The site on this ASCH domain-containing protein from Weeksellaceae poses a problem of mixed chemistry. Hydrophobic side chains on its strands lie among acidic loop and helix residues, so a binder has to bury the greasy surface without leaving polar groups stripped of water and partners. The binder here is a nanobody, numbered sequentially along its chain. Every structure and verdict on binding is predicted, and none is measured.

Target sequence: MKKQLYLVLQKQWFNEILAGTKTEEYRNFTDHFINRLCILDEKEEIIGFKDYETVKFQMGYNKDAPQMIVECKKIYIAQDDGVEEKDLKPEHFFFVIVLGKILERKNC

Starting nanobody: EVQLVESGGGLVQPGGSLRLSCAASGFSIRIYIMSWVRQAPGKGLEWIGRIFILGSTDYNPSLESLVTISRDNSKNTLYLQMNSLRAEDTATYYCARKDLNSPNDGLYGFDYWGQGTTVTVSS

Predicted complex (target, then binder):
């Protein structure tokens, strides 16, 4: 559905979110994720973020993989620490997905 | 702490030019949509234009020939160049940051504003 974002995670990161020790998820600032996370205008400029209410996380691709549904509080763009402004390139930016409460669990 | 500080206002003669600056701190202007807005004495807010994250600009059609918005990402500073100034361009000029998580368009979608800089166009 348009209000739910689907992401597959490695076991370590899935388990850290499940345990509450990881409260943010990250994605590279690429055309793929710009299209998935942003609202674009007719000139393909970013004018906002899609209004995702939840994220559905899946641990890997195995049959009956663990899943959880987690609140999506906020999406924003950030940049790498330690890169001076004059040296910044597109690869130095990333999306931050701020997580809230775990709403549902399956196989975990 | 997020802050926006405008500067460069003052007295200018009709037909003159002026460049306003907006120094940002607490965030990088490069990853936000930034806007200029003005308010003439006794009037409401008038949107001037904006610069998008990917660098293109968009202007109020009534002002497009008179203004240019640019930024210097290395100084974290937004600029408004104004040319051929007229008495009706007398106003307080504000920079503002778009709240990218707000669905609101126009003037209602800004989460941070500067305190403004005053431009007076007079002989």
């Amino acid at each position: 559905m348009k209000k739910q974002l689907y992401l597959v995670l490695q076991k370590q990161w899935f388990n850290e979110i499940l345990a509450g020790t990881k409260t943010e998820e990250y994605r590279n600032f690429t055309d793929h994720f710009i299209n998935r996370l942003c609202i674009l205008d007719e000139k393909e400029e970013i004018i906002g973020f899609k209004d995702y209410e939840t994220v559905k996380f899946q641990m890997g691709y195995n049959k009956d993989a663990p899943q959880m549904i987690v609140e999506c509080k906020k999406i924003y763009i950030a940049q790498d620490d330690g890169v001076e402004e004059k040296d910044l390139k597109p690869e130095h930016f990333f999306f931050v997905i701020v997580l809230g409460k775990i709403l549902e669990r399956k196989n975990c | 702490e997020v802050q926006l500080v405008e500067s460069g206002g003052g007295l200018v003669q009709p037909g003159g030019s002026l460049r306003l600056s907006c120094a940002a701190s607490g965030f990088s202007i490069r990853i936000y949509i930034m806007s200029w807005v003005r308010q003439a004495p006794g009037k409401g807010l008038e949107w001037i234009g904006r610069i998008f994250i990917l660098g293109s600009t968009d202007y109020n059609p009534s002002l497009e020939s008179l203004v240019t918005i640019s930024r210097d990402n290395s100084k974290n500073t937004l600029y408004l160049q104004m040319n051929s100034l007229r008495a009706e361009d007398t106003a307080t000029y504000y920079c503002a940051r778009k709240d990218l998580n707000s669905p609101n368009d126009g003037l209602y979608g800004f989460d941070y504003w500067g305190q403004g800089t005053t431009v007076t166009v007079s002989s």

Each trial alters the incumbent, the best design so far, and is judged against it.

## Trial 1: L54I

L54I in CDR2 is predicted to impair binding. Leucine lies against target E45 and hydrogen-bonds to it through the backbone, whereas the isoleucine variant cannot be placed reliably. Branching closer to the backbone may suit this loop poorly.

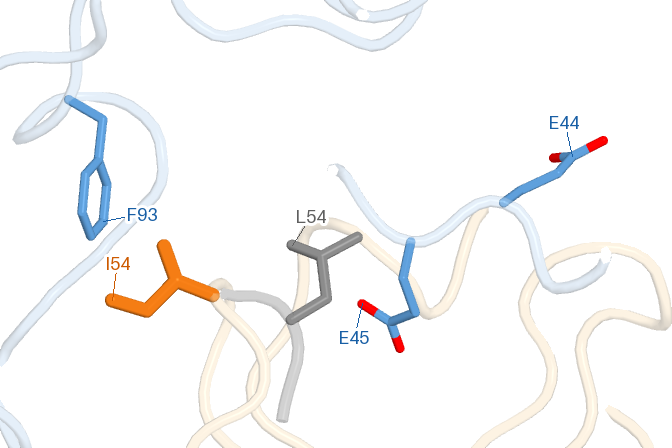
L54I near target E44, E45 and F93, with the old side chain gray, the new one orange and target residues blue. Dashes in these pictures mark polar contacts in a single prediction; only those that persist from model to model count as bonds in the text.

## Trial 2: R30L and G55H

Together, R30L in CDR1 and G55H in CDR2 leave predicted binding about level, and neither is kept. Leucine covers target L88 and F93 as arginine did, while histidine, like glycine, only grazes E45. Binder L54 adds a contact with target F29, to no net benefit.

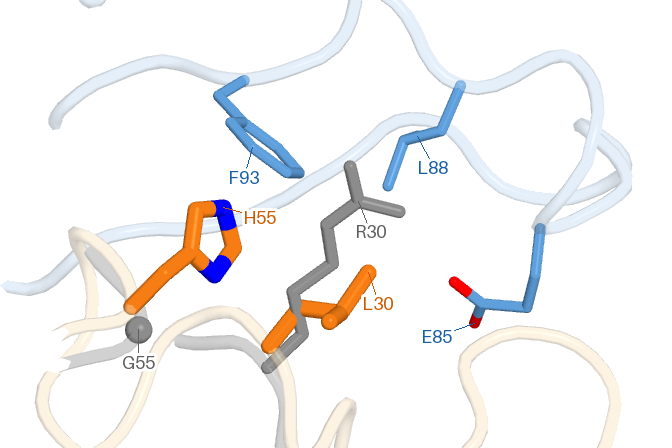
R30L and G55H, shown with target E85, L88 and F93.

## Trial 3: I33Y

I33Y in CDR1 is predicted to impair binding severely. Isoleucine rests on target I47, and with tyrosine no convincing complex forms. There is probably too little room for the ring.

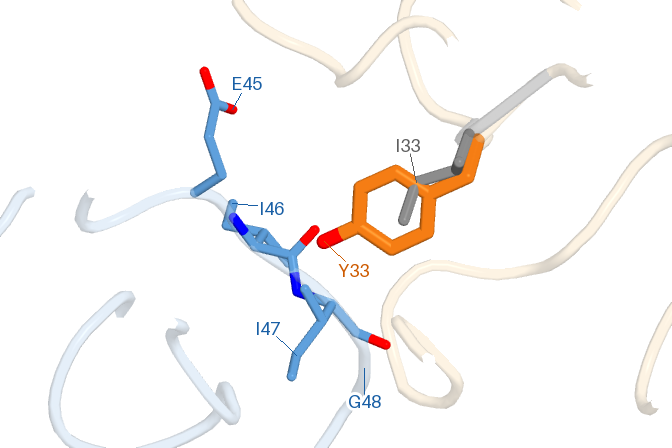
I33Y overlaid on the incumbent's pose, beside target E45, I46, I47 and G48.

## Trial 4: S28T and N101Y

Pairing S28T in CDR1 with N101Y in CDR3 is predicted to impair binding. Both original residues make hydrogen bonds, serine to target Q79 and asparagine to the backbone of target I75. The variant has no dependable pose, and either change could be responsible.

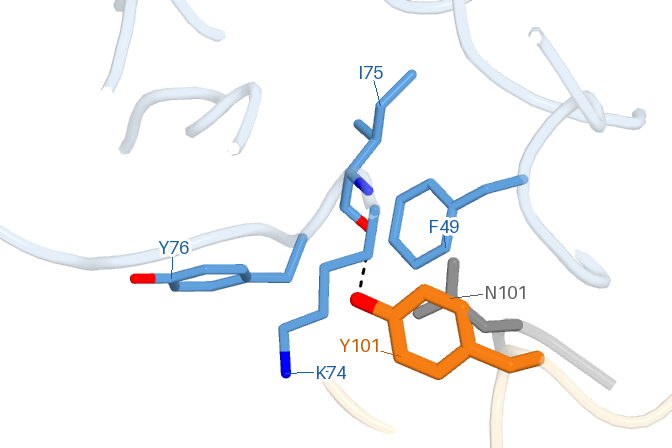
N101Y with target F49, K74, I75 and Y76.

## Trial 5: R30F and S56G

R30F with S56G is predicted to improve binding, and this pair enters the incumbent. Phenylalanine takes over arginine's contacts with target L88 and F93, plausibly a better match for two nonpolar side chains. In CDR2, glycine keeps the backbone hydrogen bond to target E45 but gives up serine's other contacts there. Binder L54 gains target F29 and loses its bond to E45, while binder I53 leaves target I46. The credit cannot be divided between the changes.

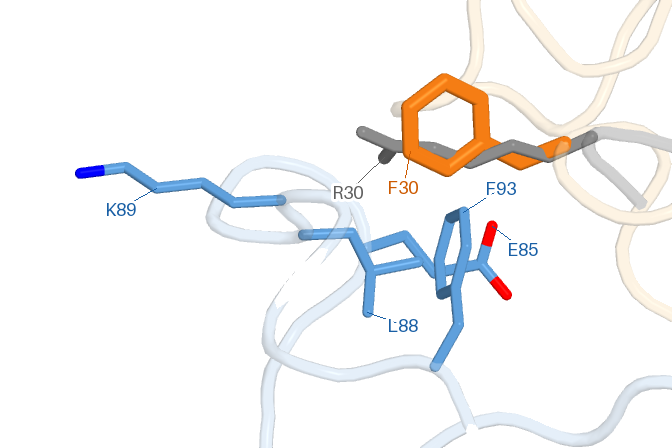
R30F among target E85, L88, K89 and F93.

## Trial 6: L54F

L54F makes little difference to predicted binding, so leucine stays. The ring retains target F29 and I46 and adds packing and a backbone hydrogen bond with E45, and binder I53 returns to I46. Losses in CDR1 may offset this, as S28 releases target Q79 and F30 leaves target L88.

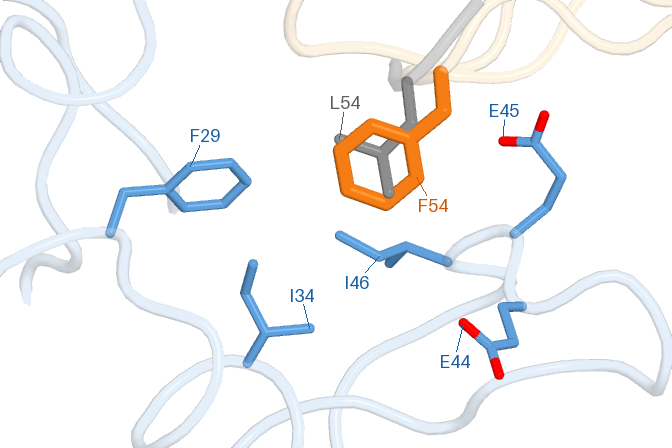
L54F with target F29, I34, E44, E45 and I46.

## Trial 7: G55K

G55K is predicted to impair binding. Like glycine, lysine merely brushes target E45, forming no salt bridge despite the opposite charges. The contacts do not explain the loss.

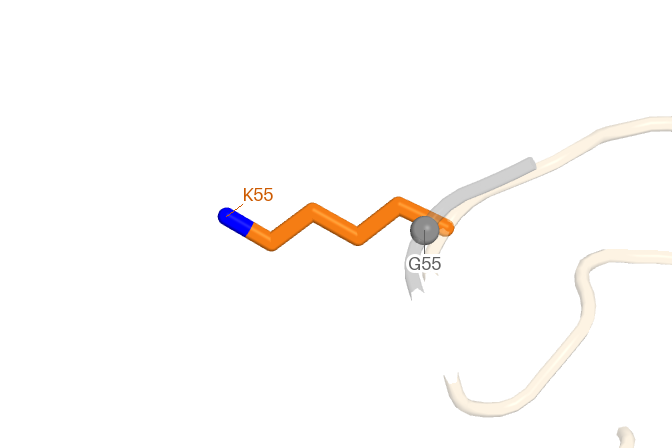
G55K, with no target residue close enough to draw.

## Trial 8: S28V

The prediction for S28V is impaired binding. Valine has no hydroxyl, so the hydrogen bond to target Q79 gives way to a glancing contact, and binder F30 slips off target L88. These losses seem to outweigh binder I53 regaining target I46.

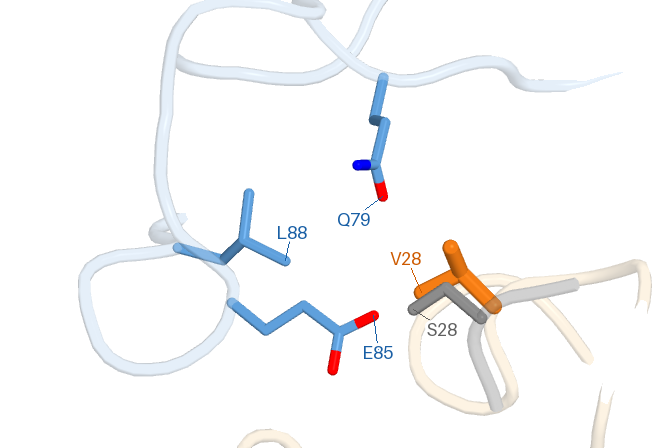
S28V near target Q79, E85 and L88.

## Trial 9: S28H

S28H is predicted to impair binding sharply. Serine bonds to target Q79, and although histidine can also form hydrogen bonds, this variant finds no credible placement. Its greater bulk may be why it fares worse than valine.

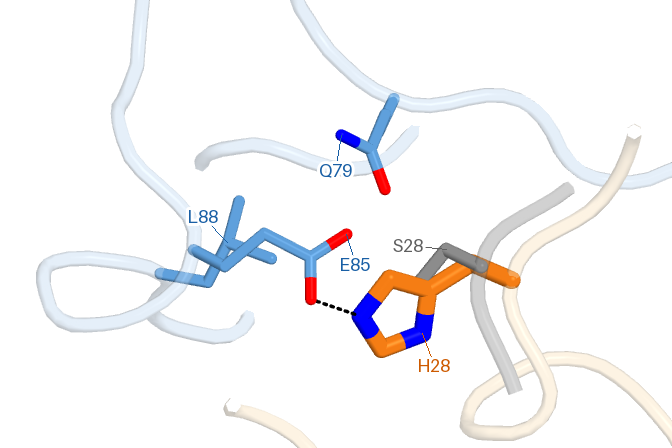
S28H beside target Q79, E85 and L88.

## Trial 10: L31 in place of I31

I31L in CDR1 is predicted to improve binding and is carried forward. Leucine keeps isoleucine's contacts with target I77, A78 and F93 and, in this model, reaches Q79. Binder N101 also settles against target K74, although binder S28 loses its Q79 bond, which is evidently dispensable here. Since the two side chains are isomers, shape is the likely advantage.

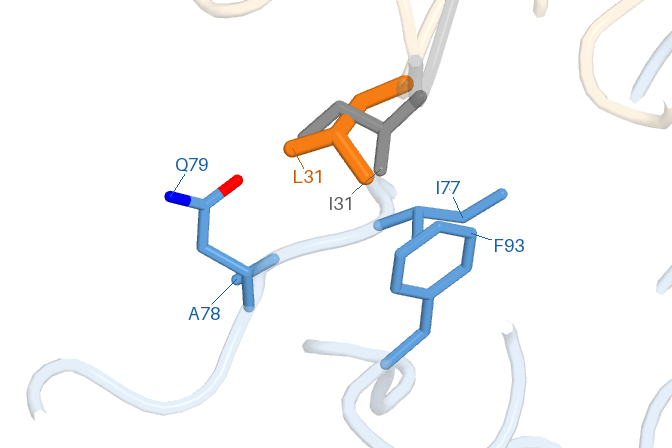
I31L against target I77, A78, Q79 and F93.

## Trial 11: N101G

With N101G, binding is predicted to be greatly impaired. Asparagine lies along target K74 and hydrogen-bonds to the I75 backbone, and without it the pose becomes uncertain. Glycine removes that side chain and may also loosen CDR3.

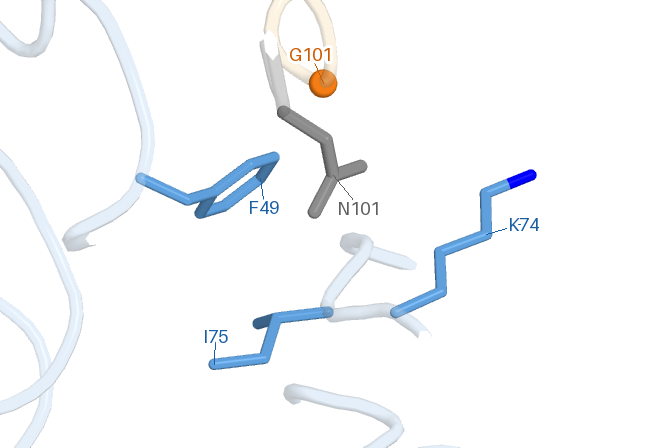
N101G near target F49, K74 and I75.

## Trial 12: L100I

L100I in CDR3 is predicted to impair binding heavily. Leucine sits on target G48 and F49 and forms a backbone-to-backbone hydrogen bond with F49. The isoleucine variant yields no trustworthy complex, perhaps because its beta branch crowds that close approach of the main chains.

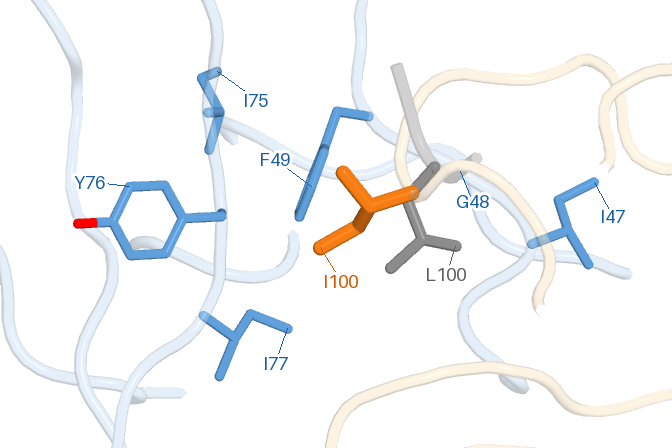
L100I overlaid on the incumbent's pose, with target I47, G48, F49 and I75 to I77.

## Trial 13: I33V

I33V is predicted to improve binding, giving a new incumbent. Valine surrenders the contact with target I47 and only skims I46, but binder F52 now meets I47 and binder I53 meets target F93. A smaller residue may let CDR2 seat more closely, which also fits the result with tyrosine.

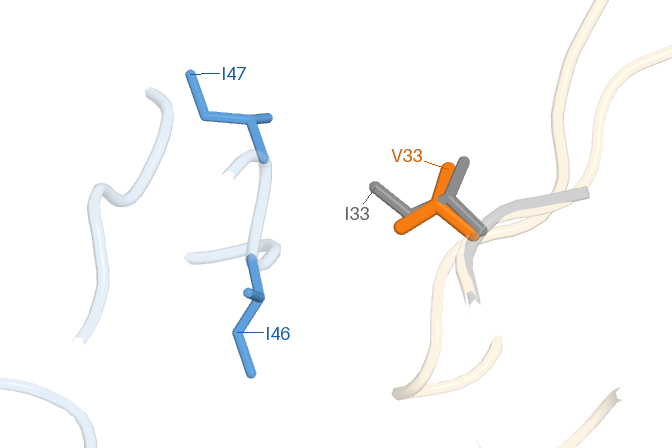
I33V beside target I46 and I47.

## Trial 14: F52N

A large impairment of binding is predicted for F52N in CDR2. Phenylalanine spans target E45 and I47, while the asparagine variant has no well-defined pose. A short polar amide presumably cannot replace the ring's broad nonpolar face.

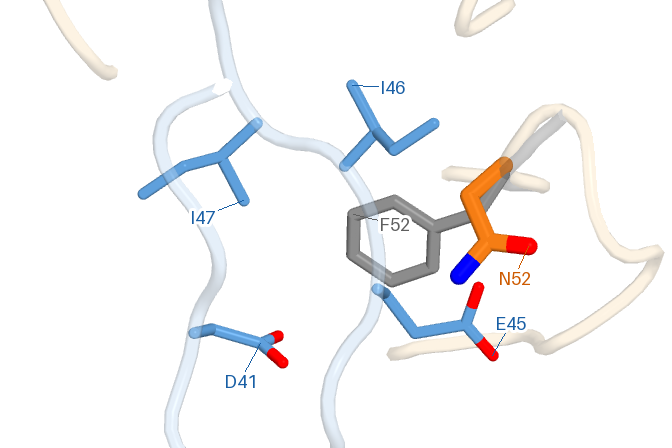
F52N overlaid on the incumbent's pose, near target D41, E45, I46 and I47.

## Trial 15: F30R

F30R leaves predicted binding essentially unchanged and is not adopted. Arginine keeps target L88 and F93 and adds a salt bridge to E85, but binder I53 and L54 lose target F93 and P90, respectively. An aromatic ring is therefore not required at position 30 in this background.

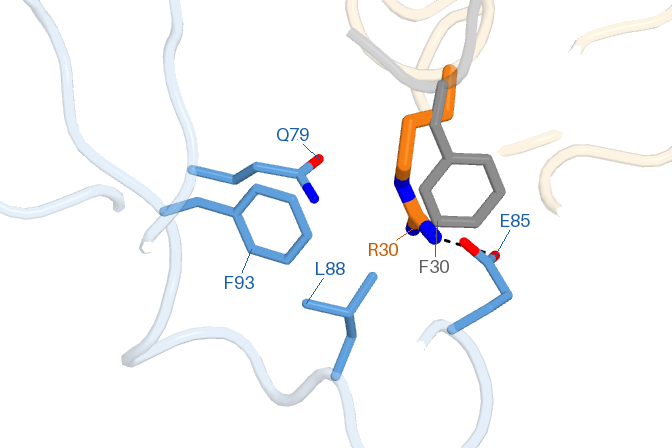
F30R with target Q79, E85, L88 and F93.

## Trial 16: F52R and I53F

Combined, F52R and I53F are predicted to impair binding drastically. In the incumbent, F52 covers target E45 and I47, and I53 touches target F93. The variant cannot be positioned with confidence, and this trial alone cannot apportion the damage.

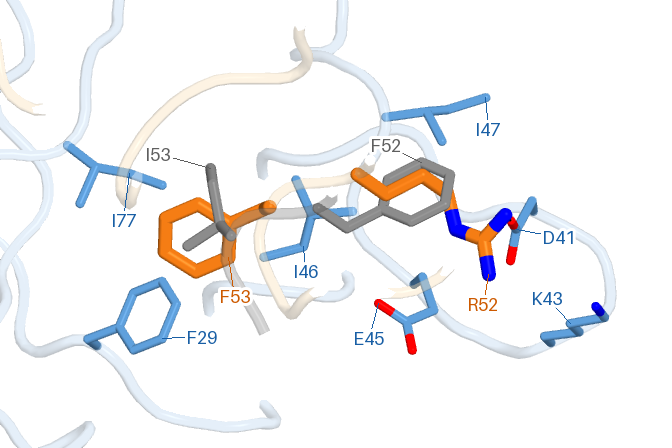
F52R and I53F amid target F29, D41, E45, I46, I47 and I77.

## Trial 17: I53F

I53F alone is predicted to impair binding severely. Isoleucine fits against target F93, but phenylalanine leaves the complex unresolved, suggesting a space too tight for a ring. This change could account for the previous result, so the effect of F52R remains unknown.

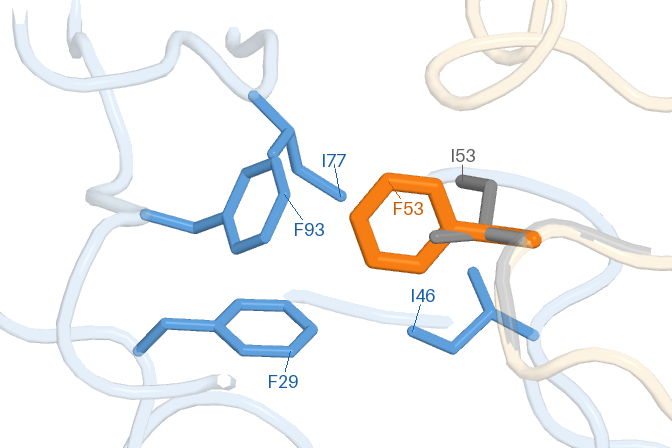
I53F near target F29, I46, I77 and F93.

## Trial 18: F30R and L31I

F30R together with L31I is predicted to impair binding greatly. Isoleucine still touches target I77, A78 and F93. Arginine keeps F93 but trades packing on target L88 for a hydrogen bond to its backbone, with no E85 salt bridge. Binder I53 loses target F93, and binder L54 exchanges target P90 for I46. Because F30R alone is neutral, the loss points to L31I, by itself or in concert with arginine.

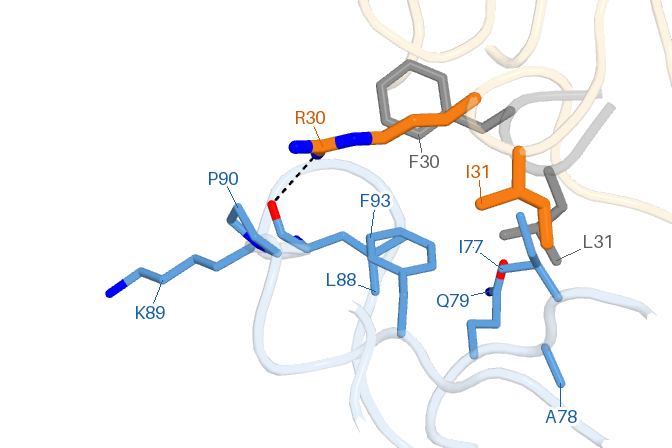
L31I and F30R with target I77, A78, Q79, L88, P90 and F93.

## What the target asks of a binder

The best design is that of trial 13, carrying R30F, I31L, I33V and S56G. It is predicted to bind far better than the start, with moderate confidence in the modelled interface.

Final nanobody: EVQLVESGGGLVQPGGSLRLSCAASGFSIFLYVMSWVRQAPGKGLEWIGRIFILGGTDYNPSLESLVTISRDNSKNTLYLQMNSLRAEDTATYYCARKDLNSPNDGLYGFDYWGQGTTVTVSS

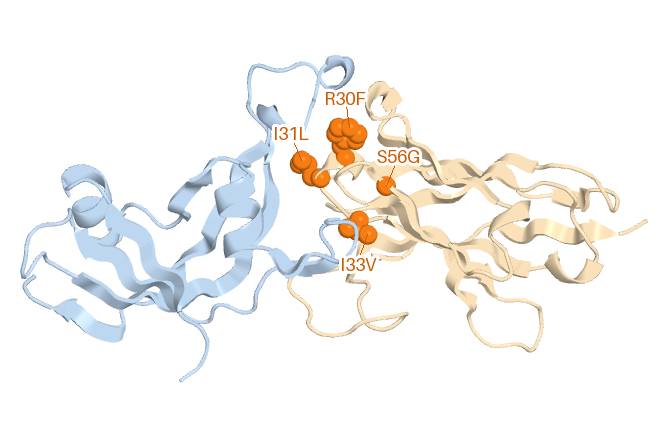
The final complex, with the target pale blue, the binder pale orange and side chains that differ from the start as orange spheres.

The predictions favor closely fitted hydrophobic side chains, supported by backbone hydrogen bonds. Around target F93, they prefer leucine at binder position 31 and isoleucine at 53, and accept phenylalanine or arginine at 30. Binder F52 supplies a ring for target E45 and I47, while leucine or phenylalanine at 54 covers target F29. In CDR3, L100 pairs its backbone with target F49, and N101 offers an amide to the backbone of target I75. Binder G56 bonds through its backbone to target E45, and framework N73, untested here, bonds to the backbone of target E85.

Small residues are favored alongside these contacts, with serine at 28, valine at 33 and glycine at 55. The predictions argue against rings at 28, 33 and 53, valine at 28, lysine at 55, and removing the ring at 52 or the amide at 101. They also disfavor isoleucine for leucine at 31, 54 and 100, so on this surface even the position of a branch appears to matter.